An arginine at the end of a short helix stands out on this face of the DUF2442 domain-containing protein from Hyphomicrobiales. Both chains of the starting binder, an antibody Fv, reach it, and the site also takes in a hydrophobic patch and a cluster of aspartates.

Target sequence: MTEGLRIASADVVRHGVLQVRWADGTSGLVDLKGIIARGGVFAFLSRETAFAKVSVSADGRGVQWTDPDGDIISIASDALAARLNVVTDLAA

Starting Fv: VH: EVQLVQSGAEVKKPGDSLKISCKGSGYTFTNYKIGWVRQKPGKGLEWMGIISPKTGTTRYSPSSLGQVSISVDKSISTAYLQWSSLKASDTAMYYCARLARGTFGGIMSYYFDYWGQGTLVTVSS VL: QSVLTQPPSVSAAPGQKVTISCSGSNSNFGYAIVSWYQQLPETAPKLLIYENNKRPSGIPDRFSGSKSGTSATLGITGLQTGDEADYYCGTEDNIDIPYVFGTGTKVTVL

Structure prediction before any mutation:
Amino acid sequence: MTEGLRIASADVVRHGVLQVRWADGTSGLVDLKGIIARGGVFAFLSRETAFAKVSVSADGRGVQWTDPDGDIISIASDALAARLNVVTDLAA
Amino acid sequence: EVQLVQSGAEVKKPGDSLKISCKGSGYTFTNYKIGWVRQKPGKGLEWMGIISPKTGTTRYSPSSLGQVSISVDKSISTAYLQWSSLKASDTAMYYCARLARGTFGGIMSYYFDYWGQGTLVTVSS
Amino acid sequence: QSVLTQPPSVSAAPGQKVTISCSGSNSNFGYAIVSWYQQLPETAPKLLIYENNKRPSGIPDRFSGSKSGTSATLGITGLQTGDEADYYCGTEDNIDIPYVFGTGTKVTVL
Repeated sequence: MTEGLRIASADVVRHGVLQVRWADGTSGLVDLKGIIARGGVFAFLSRETAFAKVSVSADGRGVQWTDPDGDIISIASDALAARLNVVTDLAA
Repeated sequence: EVQLVQSGAEVKKPGDSLKISCKGSGYTFTNYKIGWVRQKPGKGLEWMGIISPKTGTTRYSPSSLGQVSISVDKSISTAYLQWSSLKASDTAMYYCARLARGTFGGIMSYYFDYWGQGTLVTVSS
Repeated sequence: QSVLTQPPSVSAAPGQKVTISCSGSNSNFGYAIVSWYQQLPETAPKLLIYENNKRPSGIPDRFSGSKSGTSATLGITGLQTGDEADYYCGTEDNIDIPYVFGTGTKVTVL
């Protein structure tokens, strides 16, 4: 079995920061500013309008963007989970 | 089966123009960016720039910006590196290489997975 | 622009192990994902290691890579005369320079 929980949703909180919810109910903020600052494949995300167009991949295993060249640029679910500031749904 | 085949060696004089080529085969040419890398005599590898064959968009190193032009003809799966006026300091081996996307720990990055054989450009007075 | 520093040369007898370091000088290297390229004499570079520690098909397992926060390392065990070459690390750089190669290391088999 491959790793990683399915991502249910990913929403932009602000430039470089996503709120990510996983299928098991785990959720929280994921700060991507360091990855964007690394540049390279992620350099285009230094523009806020490009970052805003994030989507969850069809299989839920990551988030993705389409870069200016039409290439899919992604970050896997387990990489997002490792960078999570945990906010659990304790109100359940 | 992925191949990048470059044009042959060139012997030129300062002031000459030159366009060298890199033809890709064995893959969908527009799916991968092409980079140009130079190696001056006795020196290491130096990235010069990249081009997206899909859009024609380029990015140049600071030392290459304004000094060379990178272009593509996607109808024949060929990338080009071009000088309008060569200098003796342009003497080098020039490689094209295909830019692949990989992942580590779920984070994407670029690397060069296939390289052309090189084009030796000699510029002497 | 970023500099990836490698030792200029390393050498060892056949059958021995050598390691080659690749050091980045800034905080971005902690996020770096490193590849290694082999350039045999009079030939084009070829991909040796990608994604820090993976080997392409056809590269024997005596070549290995690793990455820590400030450096990457290429290891060659069972050194053979056919391994005499220049070795370069490479990684993505900042927004203005998308890729950078290390300074290069010549491996000599004694």

All structures and binding effects here come from a prediction model, with nothing measured. Binder residues carry H: (heavy) or L: (light), target residues have no prefix, and numbering runs sequentially along each chain. Each candidate is built on the incumbent, the best design so far.

The first candidate combines H:p.Gly105Asn and H:p.Gly106Asp in CDR-H3. H:Gly105 grazes Asp78 and Ala79, while H:Gly106 hydrogen-bonds to Ala76, backbone to backbone. Relative to the incumbent, the pair makes the predicted interaction much weaker. No reliable pose emerges. The loop may lack room for side chains here, and Asp78 may repel the added acid.

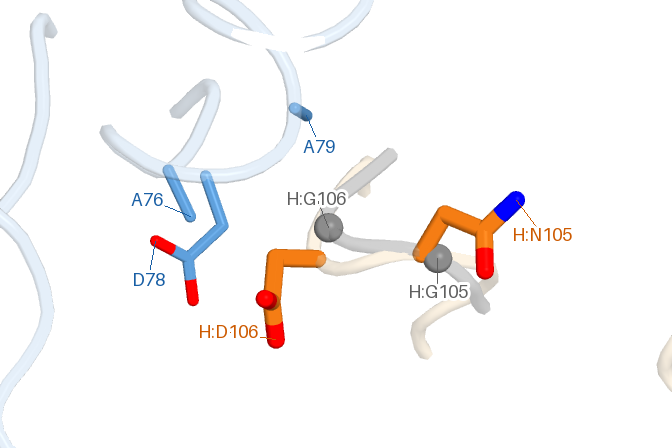
H:p.Gly105Asn and H:p.Gly106Asp near Ala76, Asp78 and Ala79, with old side chains gray, new ones orange and target residues blue. Only one of the repeated predictions is pictured each time, with dashes for its possible hydrogen bonds; the text follows the consensus of the predictions, so the two can differ.

Next come H:p.Arg101Asp in CDR-H3 and L:p.Asn94Leu in CDR-L3. H:Arg101 forms a salt bridge with Asp71 and hydrogen-bonds to the Ile72 backbone, while L:Asn94 brushes Arg38 and Gly39. According to the model, these substitutions sharply decrease binding, and the Fv cannot be placed with confidence. An acid facing Asp71 is a plausible cause, though the leucine may contribute.

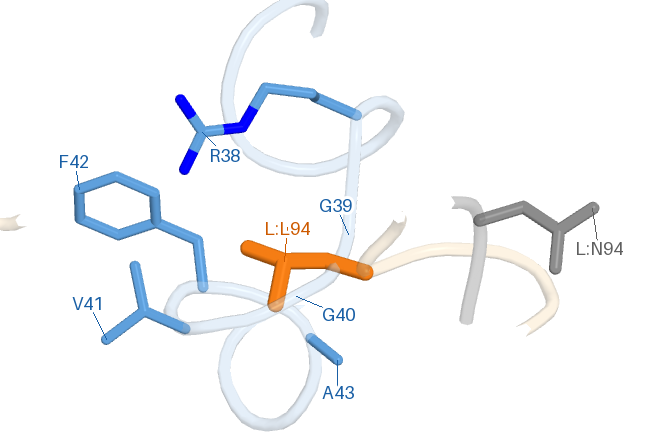
L:p.Asn94Leu beside Arg38 through Ala43, overlaid on the incumbent's pose.

H:p.Ser52Leu, in CDR-H2, replaces a serine hydrogen-bonded to Asp69, and H:p.Gly106Leu replaces the glycine bonded to Ala76. The binder bearing both is predicted to stick far worse than the incumbent. Its pose is uncertain, but either leucine could crowd a close polar contact.

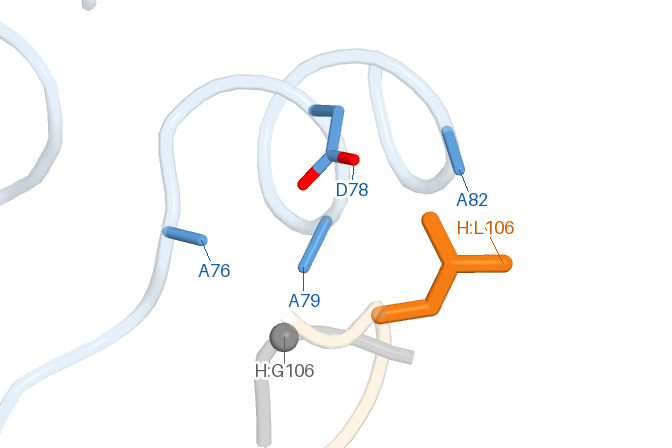
H:p.Gly106Leu near Ala76, Asp78, Ala79 and Ala82.

L:p.Tyr31Phe removes the hydroxyl from a CDR-L1 residue that rests against Gly34, Ile35 and Arg38, with a backbone hydrogen bond to that arginine. From what the model says, this likely has little effect on binding, and the incumbent stays. Phenylalanine loses the Arg38 packing but keeps the rest, suggesting the hydroxyl is dispensable.

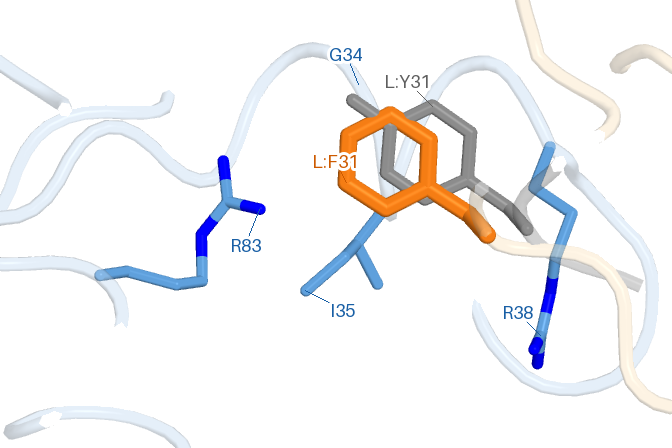
L:p.Tyr31Phe among Gly34, Ile35, Arg38 and Arg83.

Another candidate pairs L:p.Tyr31Phe with H:p.Tyr110Asn, which replaces a CDR-H3 ring lying over Gly40 and Val41. Together they make the modelled interaction weaker than the incumbent's. Asparagine reaches only Val41, L:Phe31 loses Ile35 and its hydrogen bond, and H:Arg101 stops packing against Asp71. Since phenylalanine alone is neutral, the missing H:Tyr110 ring is the likelier cause: an aromatic face covers an exposed glycine well.

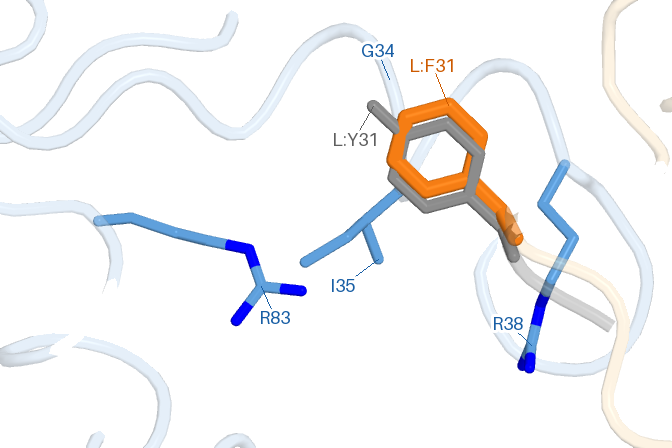
L:p.Tyr31Phe in this pairing, with Gly34, Ile35, Arg38 and Arg83.

H:p.Met108Phe arrives with L:p.Tyr31Glu. The CDR-H3 methionine lies along Ile73 and Ser74, its backbone bonded to Arg38, and the tyrosine covers the helix at Gly34. The model predicts a steep decrease in binding and finds no dependable pose. A rigid ring may not fit where flexible methionine does, or glutamate may cover the helix poorly.

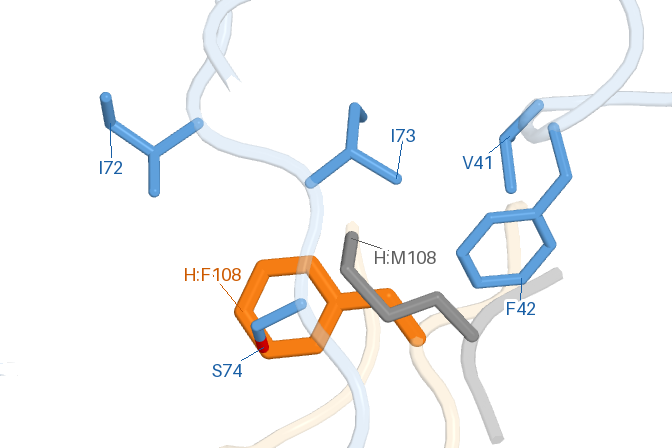
H:p.Met108Phe with Val41, Phe42, Ile73 and Ser74.

H:p.Ser109Asp puts an acid at a CDR-H3 position that only skims Arg38 and Val41. This binder is expected to stick about as well as the incumbent, which stays. Aspartate remains peripheral and forms no salt bridge with Arg38, probably why its charge buys nothing. Elsewhere, H:Arg101 loses its Asp71 packing and L:Tyr31 its hydrogen bond.

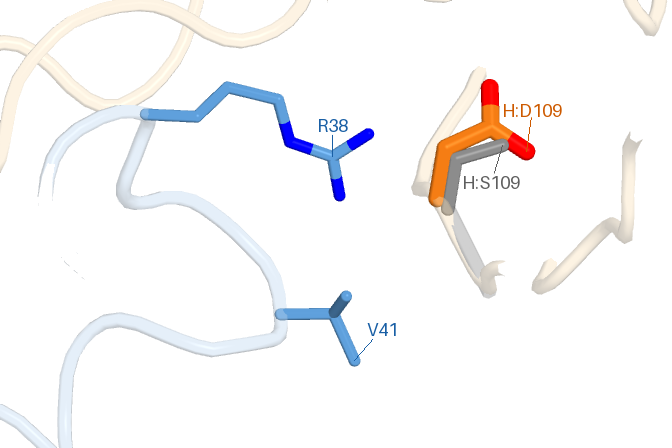
H:p.Ser109Asp beside Arg38 and Val41.

H:p.Gly106Arg revisits the backbone partner of Ala76, while L:p.Ile33Val trims a CDR-L1 residue at the fringe of Arg38. Going by the model, the pair likely diminishes binding greatly, leaving no trustworthy pose. Acidic, hydrophobic and basic replacements of H:Gly106 have now fared alike. That suggests a need for glycine's size or flexibility, although none was tested alone.

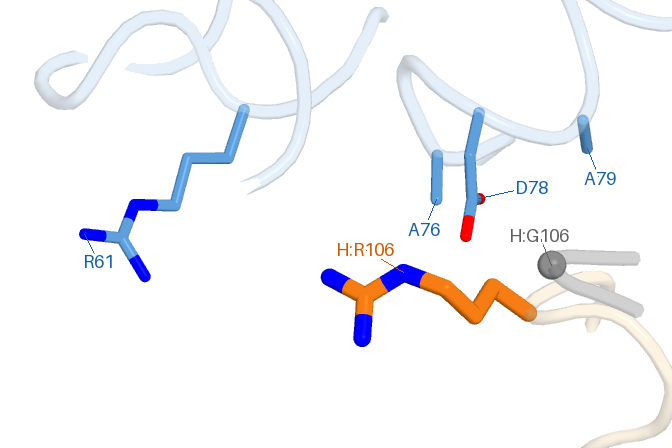
H:p.Gly106Arg near Arg61, Ala76, Asp78 and Ala79.

Within CDR-H3, H:p.Ile107Val shortens a side chain nestled against Phe42, Ile75 and Ala79, and H:p.Ser109Tyr enlarges the one skimming Arg38 and Val41. The pair makes the predicted interaction stronger, and this candidate becomes the incumbent. Valine sits against Ile35 and Phe42, tyrosine stays peripheral, and H:Met108 gains Phe42, while L:Tyr31 loses Ile35 and its hydrogen bond. The loop may settle better around Phe42, but this comparison cannot credit either substitution.

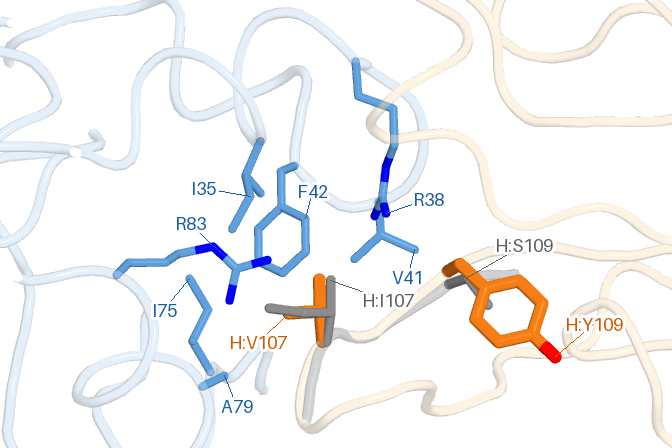
H:p.Ile107Val and H:p.Ser109Tyr with Ile35, Arg38, Val41, Phe42, Ile75 and Ala79.

H:p.Thr57Asn, in CDR-H2, and L:p.Ile33Arg alter residues in glancing contact with Asp69 and Arg38, respectively. According to the model, they decrease binding. Asparagine hydrogen-bonds to Asp69, H:Lys33 gains a salt bridge with Asp67, and the backbones of L:Tyr31 and L:Asp93 bond to Arg38. However, the new arginine sits close to Arg38 and Arg83, and repulsion probably outweighs those gains.

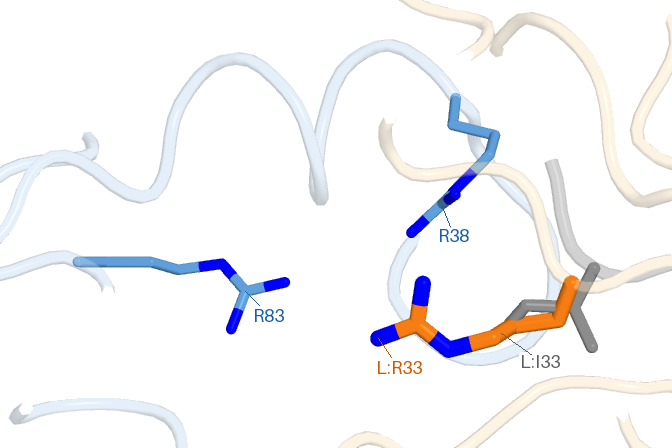
L:p.Ile33Arg with Arg38 and Arg83.

L:p.Asp93Tyr changes a CDR-L3 residue that lightly touches Arg38 and Gly39. The binder bearing it is predicted to stick better, and takes over as incumbent. Tyrosine itself only brushes Ala37 and Arg38, but its neighbors gain: L:Glu92 packs against Arg38, L:Asn94 bonds to it backbone to backbone, and L:Ile95 reaches Ala37. The benefit therefore looks indirect, through the seating of the loop.

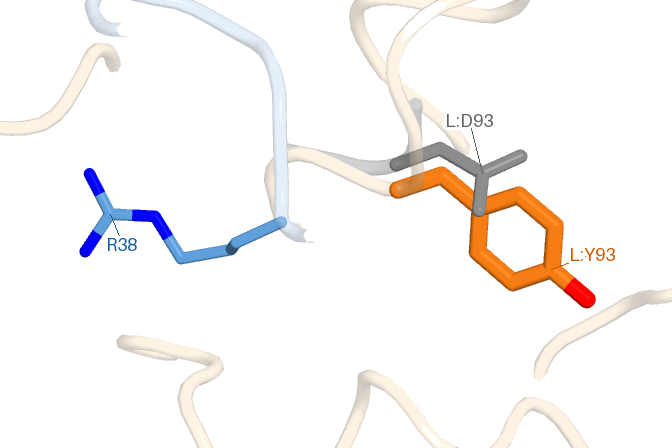
L:p.Asp93Tyr beside Arg38.

H:p.Val107Ile restores isoleucine where valine meets Ile35 and Phe42. The model suggests this likely leaves binding about the same, so valine stays. Isoleucine keeps both contacts and adds Ile75 and Ala79 to no evident benefit. Either branched residue seems adequate, which hints that H:Tyr109 mattered in the earlier pair.

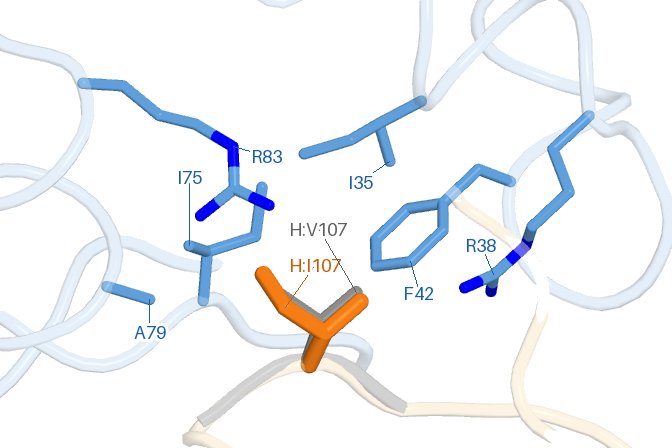
H:p.Val107Ile among Ile35, Phe42, Ile75 and Ala79.

H:p.Met108Ser puts a small polar residue where methionine now contacts Phe42 and Ile73. Relative to the incumbent, it makes the computed interaction far weaker. Serine keeps the backbone bond to Arg38, touches Val41 and Phe42 and adds hydrogen bonds to Ser74, but loses Ile73. Those bonds apparently cannot replace a long nonpolar chain spanning the patch.

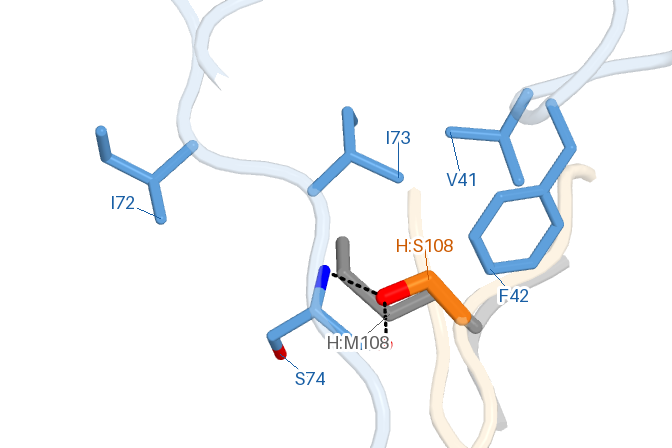
H:p.Met108Ser with Val41, Phe42, Ile73 and Ser74.

H:p.Lys54Arg, in CDR-H2, and H:p.Arg101Ile each replace a salt-bridge partner of Asp71. In the model they increase binding, and both pass into the new incumbent. H:Arg54 keeps its bridge and hydrogen-bonds to the Asp69 backbone, while H:Ile101 merely grazes Val41 and Ile73. Arginine's broad charged tip may serve the acidic cluster well enough from CDR-H2, though the two effects cannot be separated.

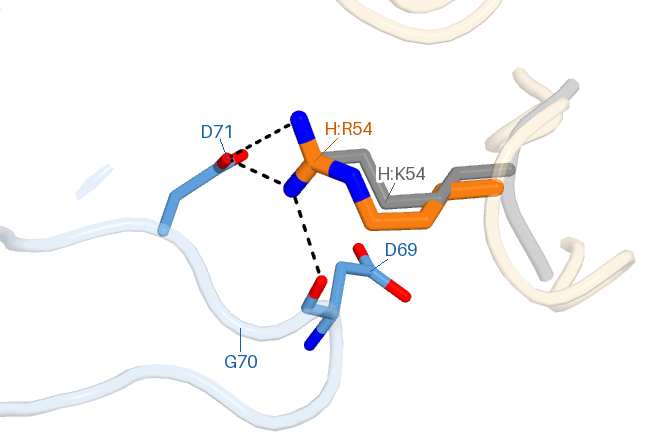
H:p.Lys54Arg facing Asp69, Gly70 and Asp71.

L:p.Glu92Val and L:p.Pro98Gln both fall in CDR-L3. The glutamate forms a salt bridge with Arg38, rests on Gly40 and hydrogen-bonds to the Val41 backbone, whereas the proline hardly reaches Gly40. From what the model says, the pair likely diminishes binding severely, and no convincing pose remains. Valine can make neither polar contact, and losing proline may also loosen the loop.

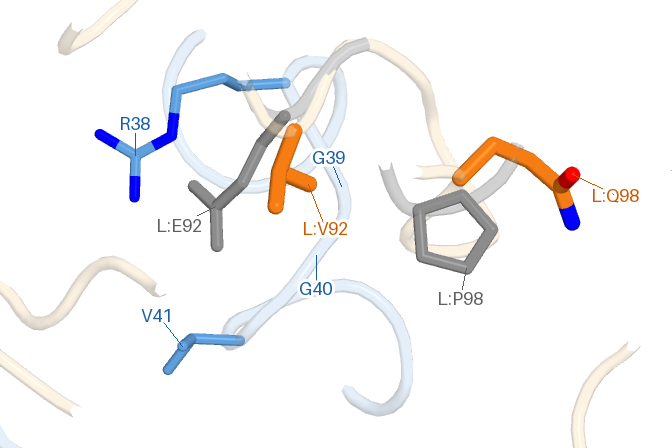
L:p.Glu92Val and L:p.Pro98Gln near Arg38 through Val41, overlaid on the incumbent's pose.

L:p.Glu92Leu alone swaps that partner of Arg38 and Val41 for a nonpolar residue of similar size. This binder is expected to stick far worse than the incumbent. Its placement is again unresolved, and with proline intact, the lost carboxylate is the probable reason.

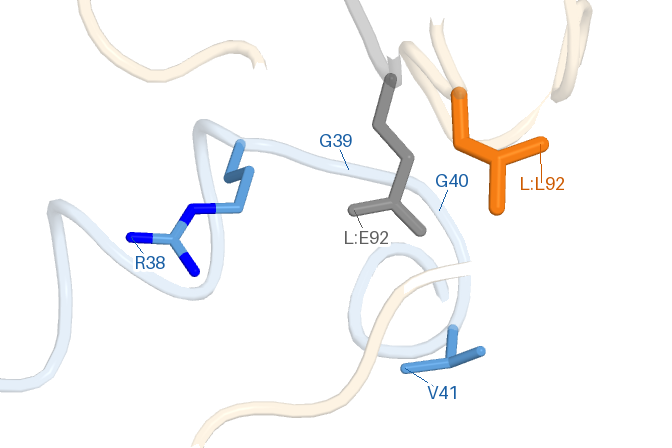
L:p.Glu92Leu near Arg38, Gly39, Gly40 and Val41.

L:p.Glu92Asp shortens the same acid, alongside H:p.Pro53Ser at a CDR-H2 position with no consistent target contact. Together they make the predicted interaction much weaker than the incumbent's. Aspartate retains glutamate's contacts, while L:Ile95 loses Ser46 and H:Lys33 gains a salt bridge with Asp71. These contacts do not explain so large a drop, and either substitution could be responsible.

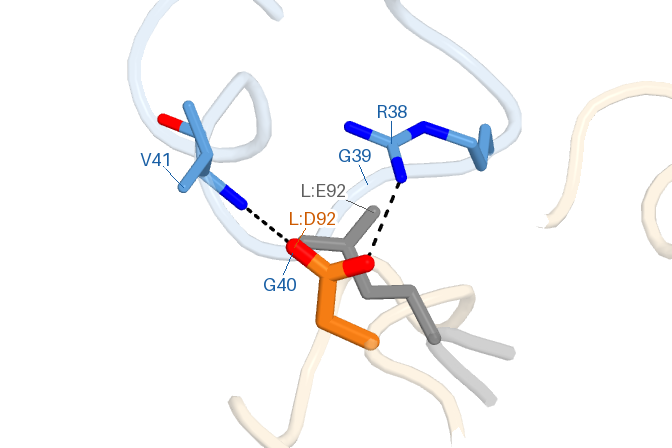
L:p.Glu92Asp with Arg38, Gly39, Gly40 and Val41.

The best design overall carries H:p.Lys54Arg, H:p.Arg101Ile, H:p.Ile107Val, H:p.Ser109Tyr and L:p.Asp93Tyr. It is predicted to bind far better than the start, with a confidently modelled interface.

Final Fv: VH: EVQLVQSGAEVKKPGDSLKISCKGSGYTFTNYKIGWVRQKPGKGLEWMGIISPRTGTTRYSPSSLGQVSISVDKSISTAYLQWSSLKASDTAMYYCARLAIGTFGGVMYYYFDYWGQGTLVTVSS VL: QSVLTQPPSVSAAPGQKVTISCSGSNSNFGYAIVSWYQQLPETAPKLLIYENNKRPSGIPDRFSGSKSGTSATLGITGLQTGDEADYYCGTEYNIDIPYVFGTGTKVTVL

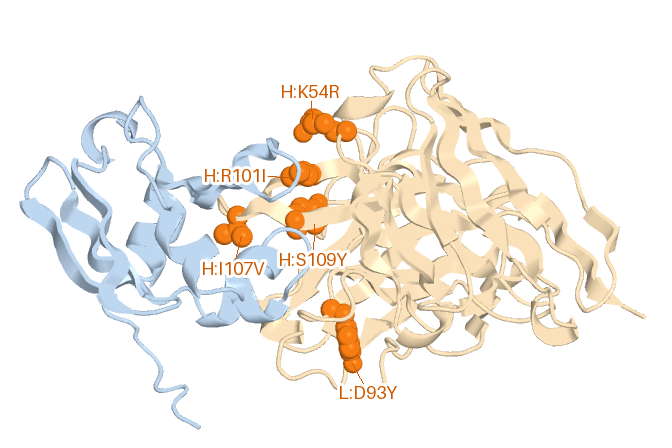
The whole final complex, with the target pale blue, the binder pale orange and substituted side chains as orange spheres.

The predictions favor a binder that matches each part of this site. Around Arg38, they favor glutamate at L:92 to meet both the charge and the Val41 backbone, tyrosine at L:93, and aromatic rings at L:31 and H:110. On the hydrophobic patch, they favor valine or isoleucine at H:107 and methionine at H:108, with glycine at H:106 against Ala76. At the aspartates, the preferred design offers positive charge from H:Lys33 and H:Arg54, supported by small polar H:Ser52 and H:Thr55, and needs no charge at H:101.

The same predictions argue against a nonpolar residue at L:92 or a small polar one at H:108. Less directly, from paired substitutions, they discourage side chains at H:106, an acid at H:101 and a positive charge at L:33, beside Arg38 and Arg83.